# Antibody Fv variants against a Cro/CI family transcriptional regulator

An arginine on one helix of the target, a Cro/CI family transcriptional regulator from Pseudomonadaceae, stood out in the starting complex, where two light-chain loops met around it.

Target: MQSCAIGERLREERERFGWNQEELGQLGGVNRNTQGKYEKGDRSPDAAYLAALAEKGVDVLYVLTGERKPQAPGDISAEETQLVTRYRRMSAEARVTIDSVSEALASFNK

Starting Fv: VH: EVTLKESGPALVKPTQTLTLTCTFSGFSLTDIRIRVGWIRQPPGKALEWLANINYEDKKHYNPSLKNRLTISKDTSKNQVVLTMTNMDPVDTATYYCARVTSRGLDVWGQGTMVTVSS VL: DIQMTQSPSSLSASVGDRVTITCLASEDVYKELAWYQQKPGKAPKLLIYAASKLQSGVPSRFSGSGSGTDYTLTISSLQPEDFATYYCQQYNTAVLTFGGGTKVEIK

Co-folded model of the target and the binder:
Amino acid sequence: MQSCAIGERLREERERFGWNQEELGQLGGVNRNTQGKYEKGDRSPDAAYLAALAEKGVDVLYVLTGERKPQAPGDISAEETQLVTRYRRMSAEARVTIDSVSEALASFNK
Amino acid sequence: EVTLKESGPALVKPTQTLTLTCTFSGFSLTDIRIRVGWIRQPPGKALEWLANINYEDKKHYNPSLKNRLTISKDTSKNQVVLTMTNMDPVDTATYYCARVTSRGLDVWGQGTMVTVSS
Amino acid sequence: DIQMTQSPSSLSASVGDRVTITCLASEDVYKELAWYQQKPGKAPKLLIYAASKLQSGVPSRFSGSGSGTDYTLTISSLQPEDFATYYCQQYNTAVLTFGGGTKVEIK
């Protein structure tokens, strides 16, 4: 029963990334039939597989436990985490300013 | 609203290279969930998938046509380009581009008819 | 490549009929299967994804079922606007493959 819930959440994460089973399998080092068995709950993913998926931004804690963390594209660094922390502490007005400045600076390619 | 539109020549001579451009709006190839694909349909015949490209430039091709196809993108212009070399009269078809998601090909362009003839 | 075999290749039916179209995959596609409707001169339209899930805006008379290699599209009560060609398509592999199509014609 826990393997079925893990398989279902794994499929949910795969669909969130727009991958089919062969594509996710390749990222995790397995073929599409093994990936299909993981998603059915017929076989449990091992740690190496889950580590590979985590490197691609899959929320493996959610896959294993059902507890979702705030979703961000890809892995973020400690420096990026500090930026997010500061942003969350800002007023709505300050966030609008930061959104505008960050968009402009990102366009600048420097 | 999501739209895609194919553009390119209506007539190509045998041995020439076909270049088709898909221009789309309502979504971006920066979205990790989205791919853009090309499909063709000879008159009166079945659909045939040609190629896909995603946000990180990962590409897949129909194996029977792999040596003739190149897919590329320009994310800033919302464009995807298909190039097909060594055209032959059997390649006469309507060519479609489509948005590809985890739900399959959910939005299609209107298609463009390409005739390969001397 | 996963081969997709549709049957029948064509059928004739009357308005109000129940219509069933089958799609056989050469290998398990784990329900990563879609159905499309195409009217003459028009682009295909997605009807069903994930074997049985209805795309937004598609009438409930359309339904899909199946698992493994065997899949079915059903139209519970055929309407005049449903006379078209229908395609199945697997997306379980990176190489996408379509069935040969089923033309549904007025009897």

All structures and binding effects were computed rather than measured, and may be mistaken. HC and LC mark the antibody's heavy and light chains, each numbered sequentially. Every mutant was made from and compared with the reference, the best design up to that point.

## LC loops around target Arg32 and the HC flank

With HC Y55H + LC D28E + LC N92T, predicted affinity rose. LC Glu28 kept the backbone hydrogen bond to target Arg32 and added a salt bridge to target Lys40, plausibly through its longer reach. LC Thr92 preserved the asparagine's hydrogen bonds to target Gln21, Glu22 and Arg32 while also packing against that arginine. HC His55 only grazed target Gln82, and LC Tyr30 and Glu32 lost some packing. No single mutation could be credited, and all three entered the reference.

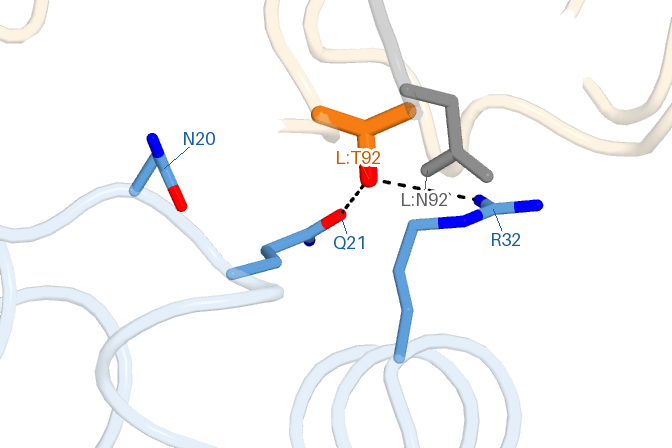
LC N92T beside target Asn20, Gln21 and Arg32, with the old side chain gray, the new one orange and target residues blue. Each close-up shows one of several predicted models, with close polar atoms joined by dashes; some don't hold up in repeat predictions, and the text doesn't count them.

LC E28D + LC T92H lowered predicted affinity sharply. The mutant could not be placed reliably on the target, leaving only the old contacts to reason from. Shortening LC Glu28 may have cost the bridge to target Lys40, and a histidine ring may have crowded target Gln21 and Arg32.

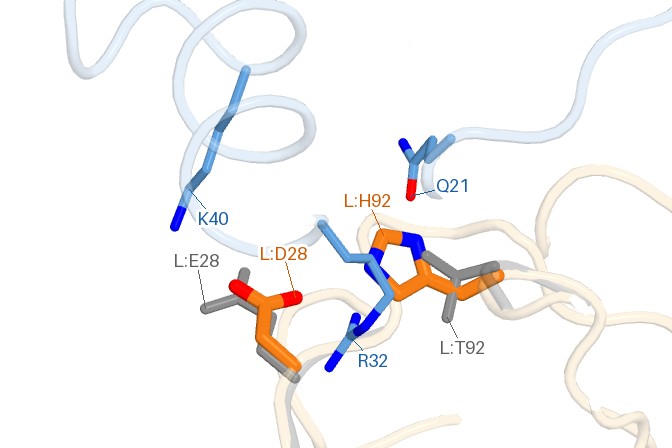
LC T92H + LC E28D laid onto the reference pose, with target Gln21, Arg32 and Lys40.

Predicted affinity fell steeply for HC I32M + HC R35F + HC E56D, which had no dependable pose. In the reference, HC Ile32 lay against target Phe17, Ala78, Glu79 and Gln82, while HC Arg35 bonded to the backbone of target Gly18 and paired with target Glu23. Phenylalanine could supply neither polar interaction, a plausible but unisolated cause. HC Glu56 had held no steady contact.

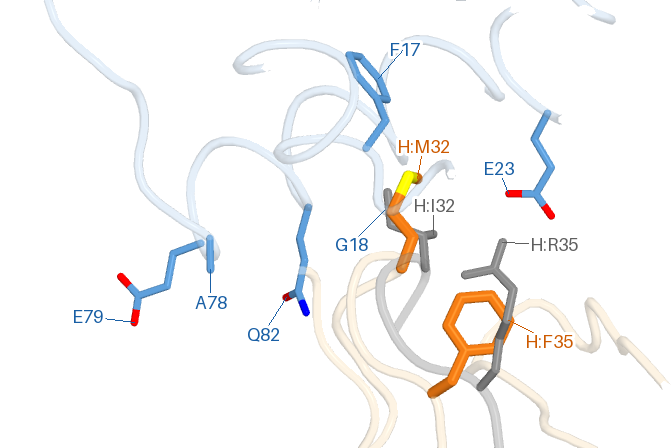
HC I32M + HC R35F with target Phe17, Gly18, Glu23, Ala78, Glu79 and Gln82.

LC T92D alone produced a large fall in predicted affinity and left the binding mode uncertain. An acid might have seemed suited to target Arg32, but LC Thr92 had also bonded backbone to backbone with target Glu22. A carboxylate there may have been repelled or costly to strip of water, unlike neutral threonine or asparagine.

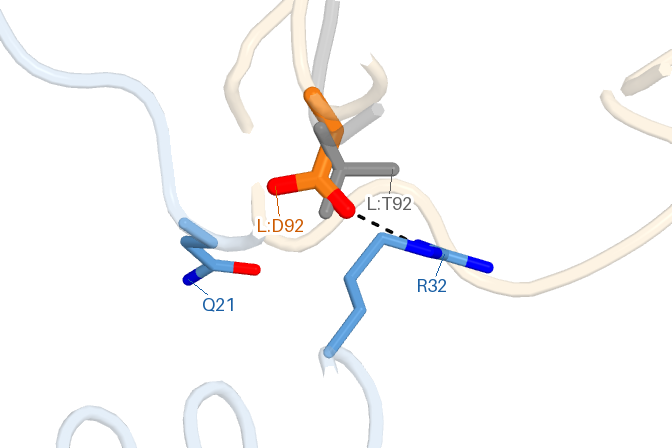
LC T92D with target Gln21 and Arg32.

For HC E56R + LC K31Q + LC T93D, predicted affinity fell. Of the replaced residues, only LC Thr93 had made steady contact, resting against target Arg32. Without a trustworthy pose for the mutant, the loss could not be assigned to any one mutation.

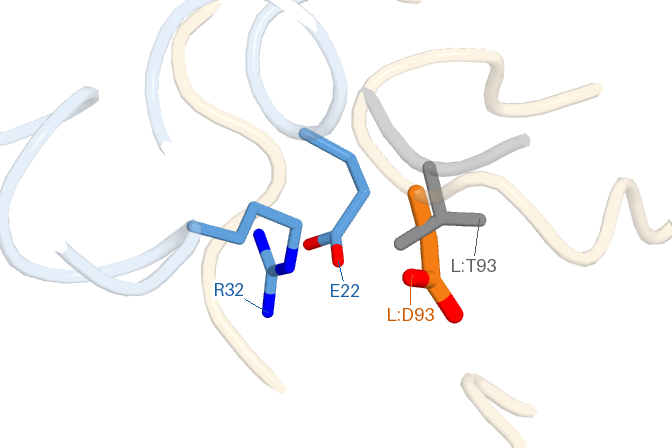
LC T93D with target Glu22 and Arg32.

LC Y30E sent predicted affinity far down. The tyrosine had covered target Asn33, Gly36 and Lys37 and hydrogen-bonded to the asparagine's side chain and backbone. No reliable pose emerged, but glycine leaves a flat patch on a helix, which a ring probably covered better than a flexible acid could.

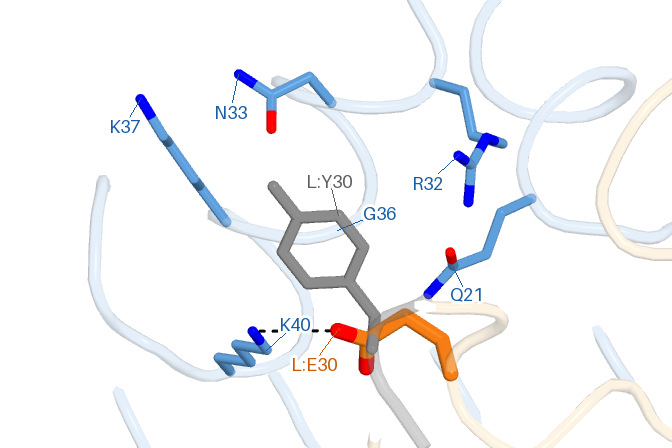
LC Y30E with target Gln21, Arg32, Asn33, Gly36, Lys37 and Lys40.

After LC T93R, predicted affinity fell heavily, and the pose was unresolved. Replacing the threonine that touched target Arg32 may have brought excess bulk and like charge against it. Aspartate had also fared poorly, though in combination, so a small neutral residue appeared the best fit.

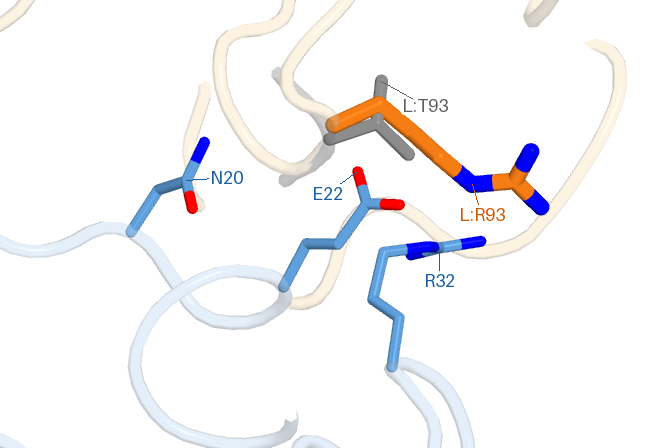
LC T93R with target Asn20, Glu22 and Arg32.

## The target's Gly18–Asn20 loop and adjoining helices

LC A94N raised predicted affinity. Alanine had offered only a backbone hydrogen bond to target Glu22. Asparagine kept it, packed against that glutamate and added a hydrogen bond to target Asn20, which also gained a bond from the LC Thr93 backbone. A short amide, able to donate and accept hydrogen bonds, seemed well matched to this polar spot. The mutation was carried forward.

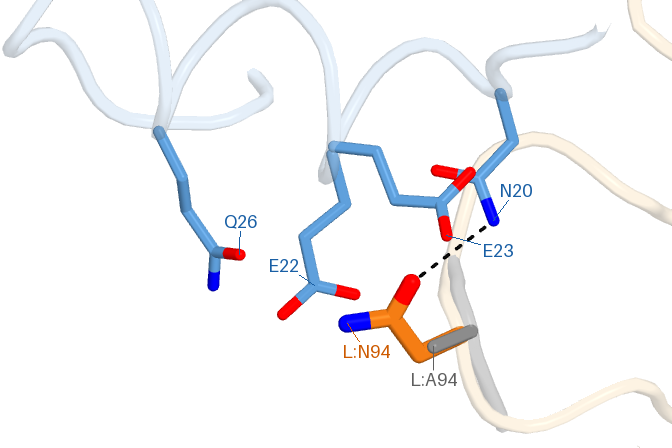
LC A94N with target Asn20, Glu22, Glu23 and Gln26.

HC R33L + LC N94A brought a steep fall in predicted affinity, with no credible pose. The pair removed the asparagine that had just helped, along with the HC arginine that had lain against target Arg16 and Gly18. The leucine's share of the loss remained unknown.

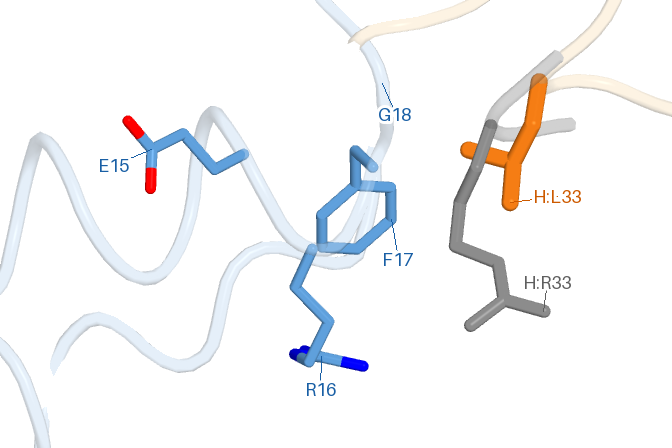
HC R33L with target Glu15, Arg16, Phe17 and Gly18.

With HC R35F + HC S102Y, predicted affinity fell far below the reference. HC Phe35 lost the salt bridge to target Glu23 and found no steady partner. HC Tyr102 touched target Glu15 but not Gly18, whereas serine had reached both. HC Lys58 picked up target Glu23, evidently without compensating. Both mutants lacking HC Arg35 had fared badly, suggesting that it mattered, although neither isolated it.

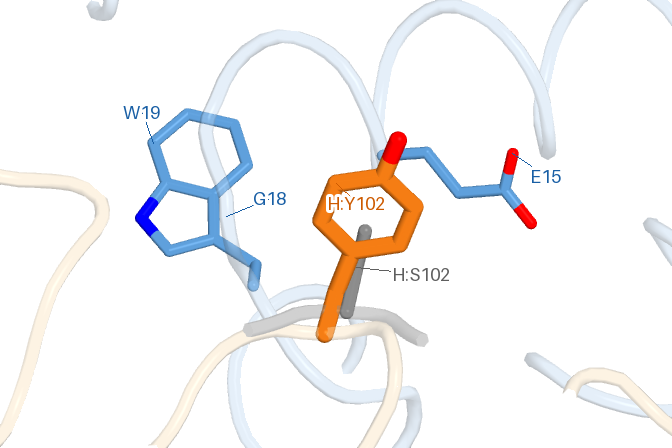
HC S102Y with target Glu15, Gly18 and Trp19.

HC H60F + LC A50Y gave a rise in predicted affinity. HC His60 had only brushed target Glu23, and LC Ala50 had scarcely reached target Arg11. The new rings packed against those respective residues, presumably using the carbon stems of the charged side chains. LC Tyr30 also regained a hydrogen bond to the backbone of target Asn33. Both mutations joined the reference, their separate contributions unknown.

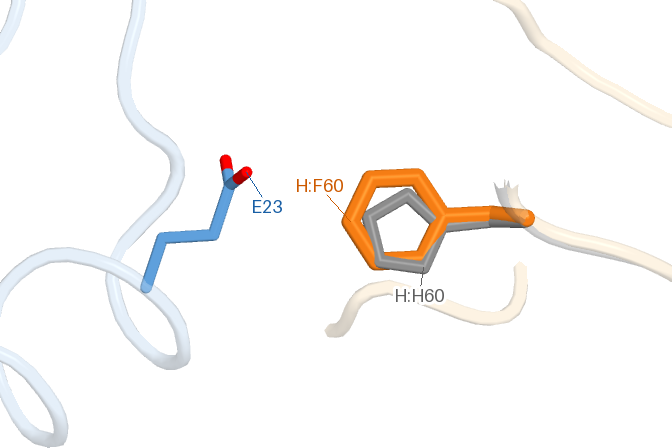
HC H60F with target Glu23, the old binder laid onto the new pose.

## HC contacts at target Arg16 and Arg86

HC R33H + HC R103K lowered predicted affinity. HC His33 still packed against target Arg16 and added a hydrogen bond to its backbone, while HC Lys103 gave up a marginal contact with target Glu15. Elsewhere, LC Glu32 lost its salt bridge to target Arg11, which may have helped outweigh the new bond.

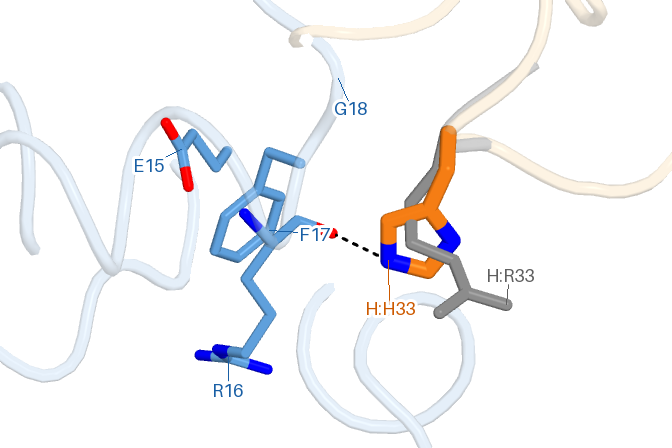
HC R33H with target Glu15, Arg16, Phe17 and Gly18.

HC E56Q left predicted affinity essentially unchanged. In this reference the glutamate formed a salt bridge with target Arg86, whereas glutamine made no lasting contact. The bridge apparently contributed little, as is common for ion pairs exposed to water. HC Glu56 was retained.

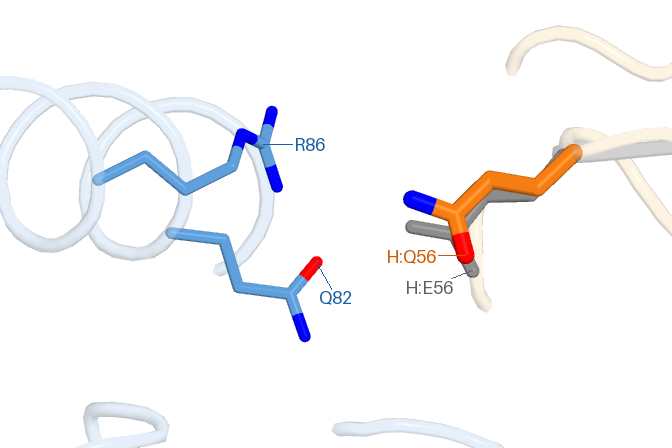
HC E56Q with target Gln82 and Arg86.

## The CDR1 loops and their neighbours

For HC I32T + LC Y30F + LC Y50D, predicted affinity held about level, and the reference stayed. LC Phe30 lost the hydrogen bonds to target Asn33 but covered the same helical patch, consistent with the ring mattering more than the hydroxyl. LC Asp50 traded packing for a salt bridge with target Arg11, while approaching the like charge of target Glu15. HC Thr32 made only glancing contacts in place of isoleucine's packing. Gains and losses may have cancelled.

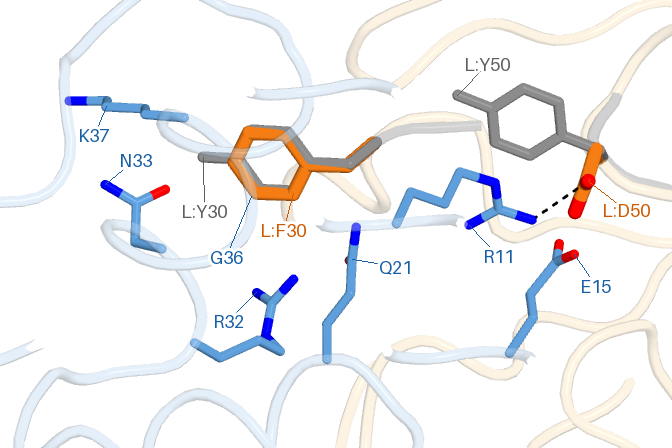
LC Y30F + LC Y50D with target Arg11, Glu15, Gln21, Arg32, Asn33, Gly36 and Lys37.

LC E28D + LC T92F caused predicted affinity to fall sharply, and no pose could be trusted. As with histidine, a ring may have been too large for the place where LC Thr92 bonded to target Gln21 and Arg32. Both ring mutants also shortened LC Glu28, however, so crowding could not be separated from a possible loss of the bridge to target Lys40.

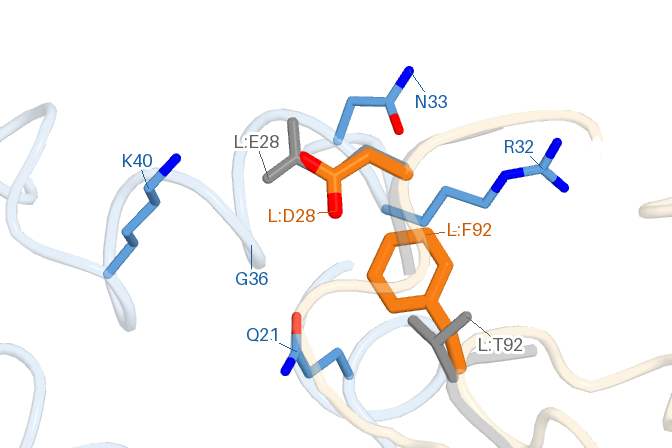
LC T92F + LC E28D with target Gln21, Arg32, Asn33, Gly36 and Lys40.

Under HC K58F + LC E32D, predicted affinity fell a long way. The shorter LC Asp32 kept the salt bridge to target Arg14 but lost the one to target Arg11. HC Phe58 gave up lysine's bridge to target Glu23, and HC Phe60 no longer packed there. Losing charge pairs on both chains was a likely explanation.

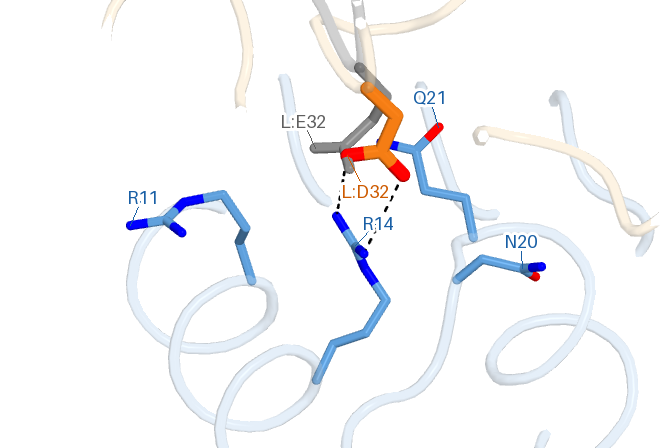
LC E32D with target Arg11, Arg14, Asn20 and Gln21.

HC R33Y lowered predicted affinity greatly. Local contacts did not explain this, since tyrosine kept the packing against target Arg16 and added target Phe17. Across the interface, LC Glu28 lost its bridge to target Lys40, hinting at a shift of the whole Fv.

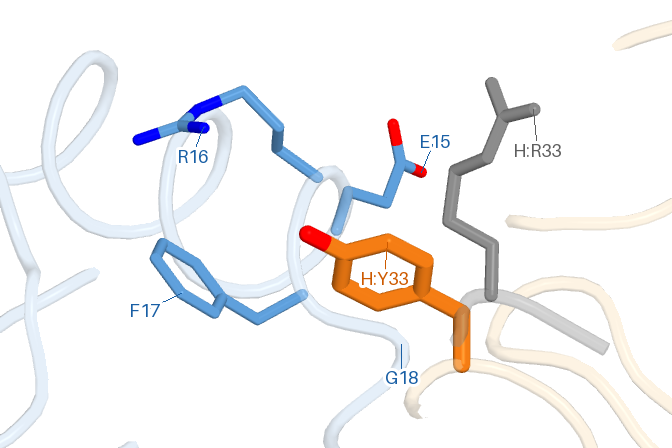
HC R33Y with target Glu15, Arg16, Phe17 and Gly18.

## The whole interface

The best design carried HC Y55H + HC H60F + LC D28E + LC A50Y + LC N92T + LC A94N. Its predicted affinity was far above that of the start, and its interface was modelled with moderate confidence.

Final Fv: VH: EVTLKESGPALVKPTQTLTLTCTFSGFSLTDIRIRVGWIRQPPGKALEWLANINHEDKKFYNPSLKNRLTISKDTSKNQVVLTMTNMDPVDTATYYCARVTSRGLDVWGQGTMVTVSS VL: DIQMTQSPSSLSASVGDRVTITCLASEEVYKELAWYQQKPGKAPKLLIYYASKLQSGVPSRFSGSGSGTDYTLTISSLQPEDFATYYCQQYTTNVLTFGGGTKVEIK

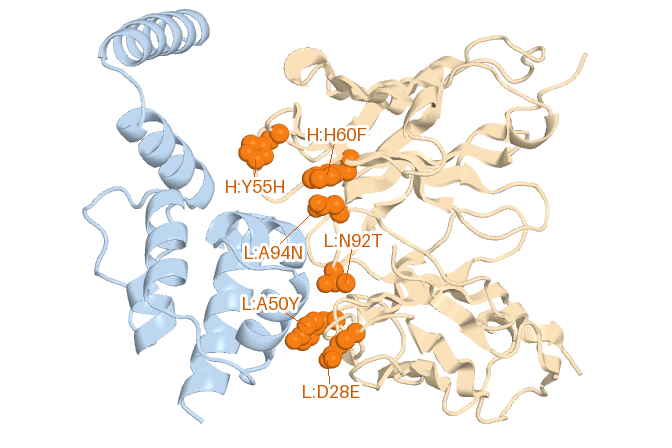
The final complex, with the target pale blue, the binder pale orange and side chains differing from the start as orange spheres.

On the LC, the predictions favored acids long enough to reach the target's basic residues: LC Glu28 for target Lys40, and LC Glu32 for target Arg11 and Arg14. They also favored an aromatic ring at LC 30 over target Gly36, compact neutral residues at LC 92 and 93 beside target Arg32, and an amide at LC 94 for target Asn20.

On the HC, they favored keeping Arg33 against target Arg16, and Arg35 and Lys58 facing target Glu23. Rings at HC 60 and LC 50 helped as a pair, whereas the charge at HC 56 appeared dispensable. Support for LC 28 and 32 and for HC 35 and 58 came only from combined mutations. The changes to avoid, by these predictions, were an acid at LC 30, charge or bulk at LC 92 and 93, shortened LC glutamates, and aromatic replacements for the basic residues at HC 33, 35 and 58.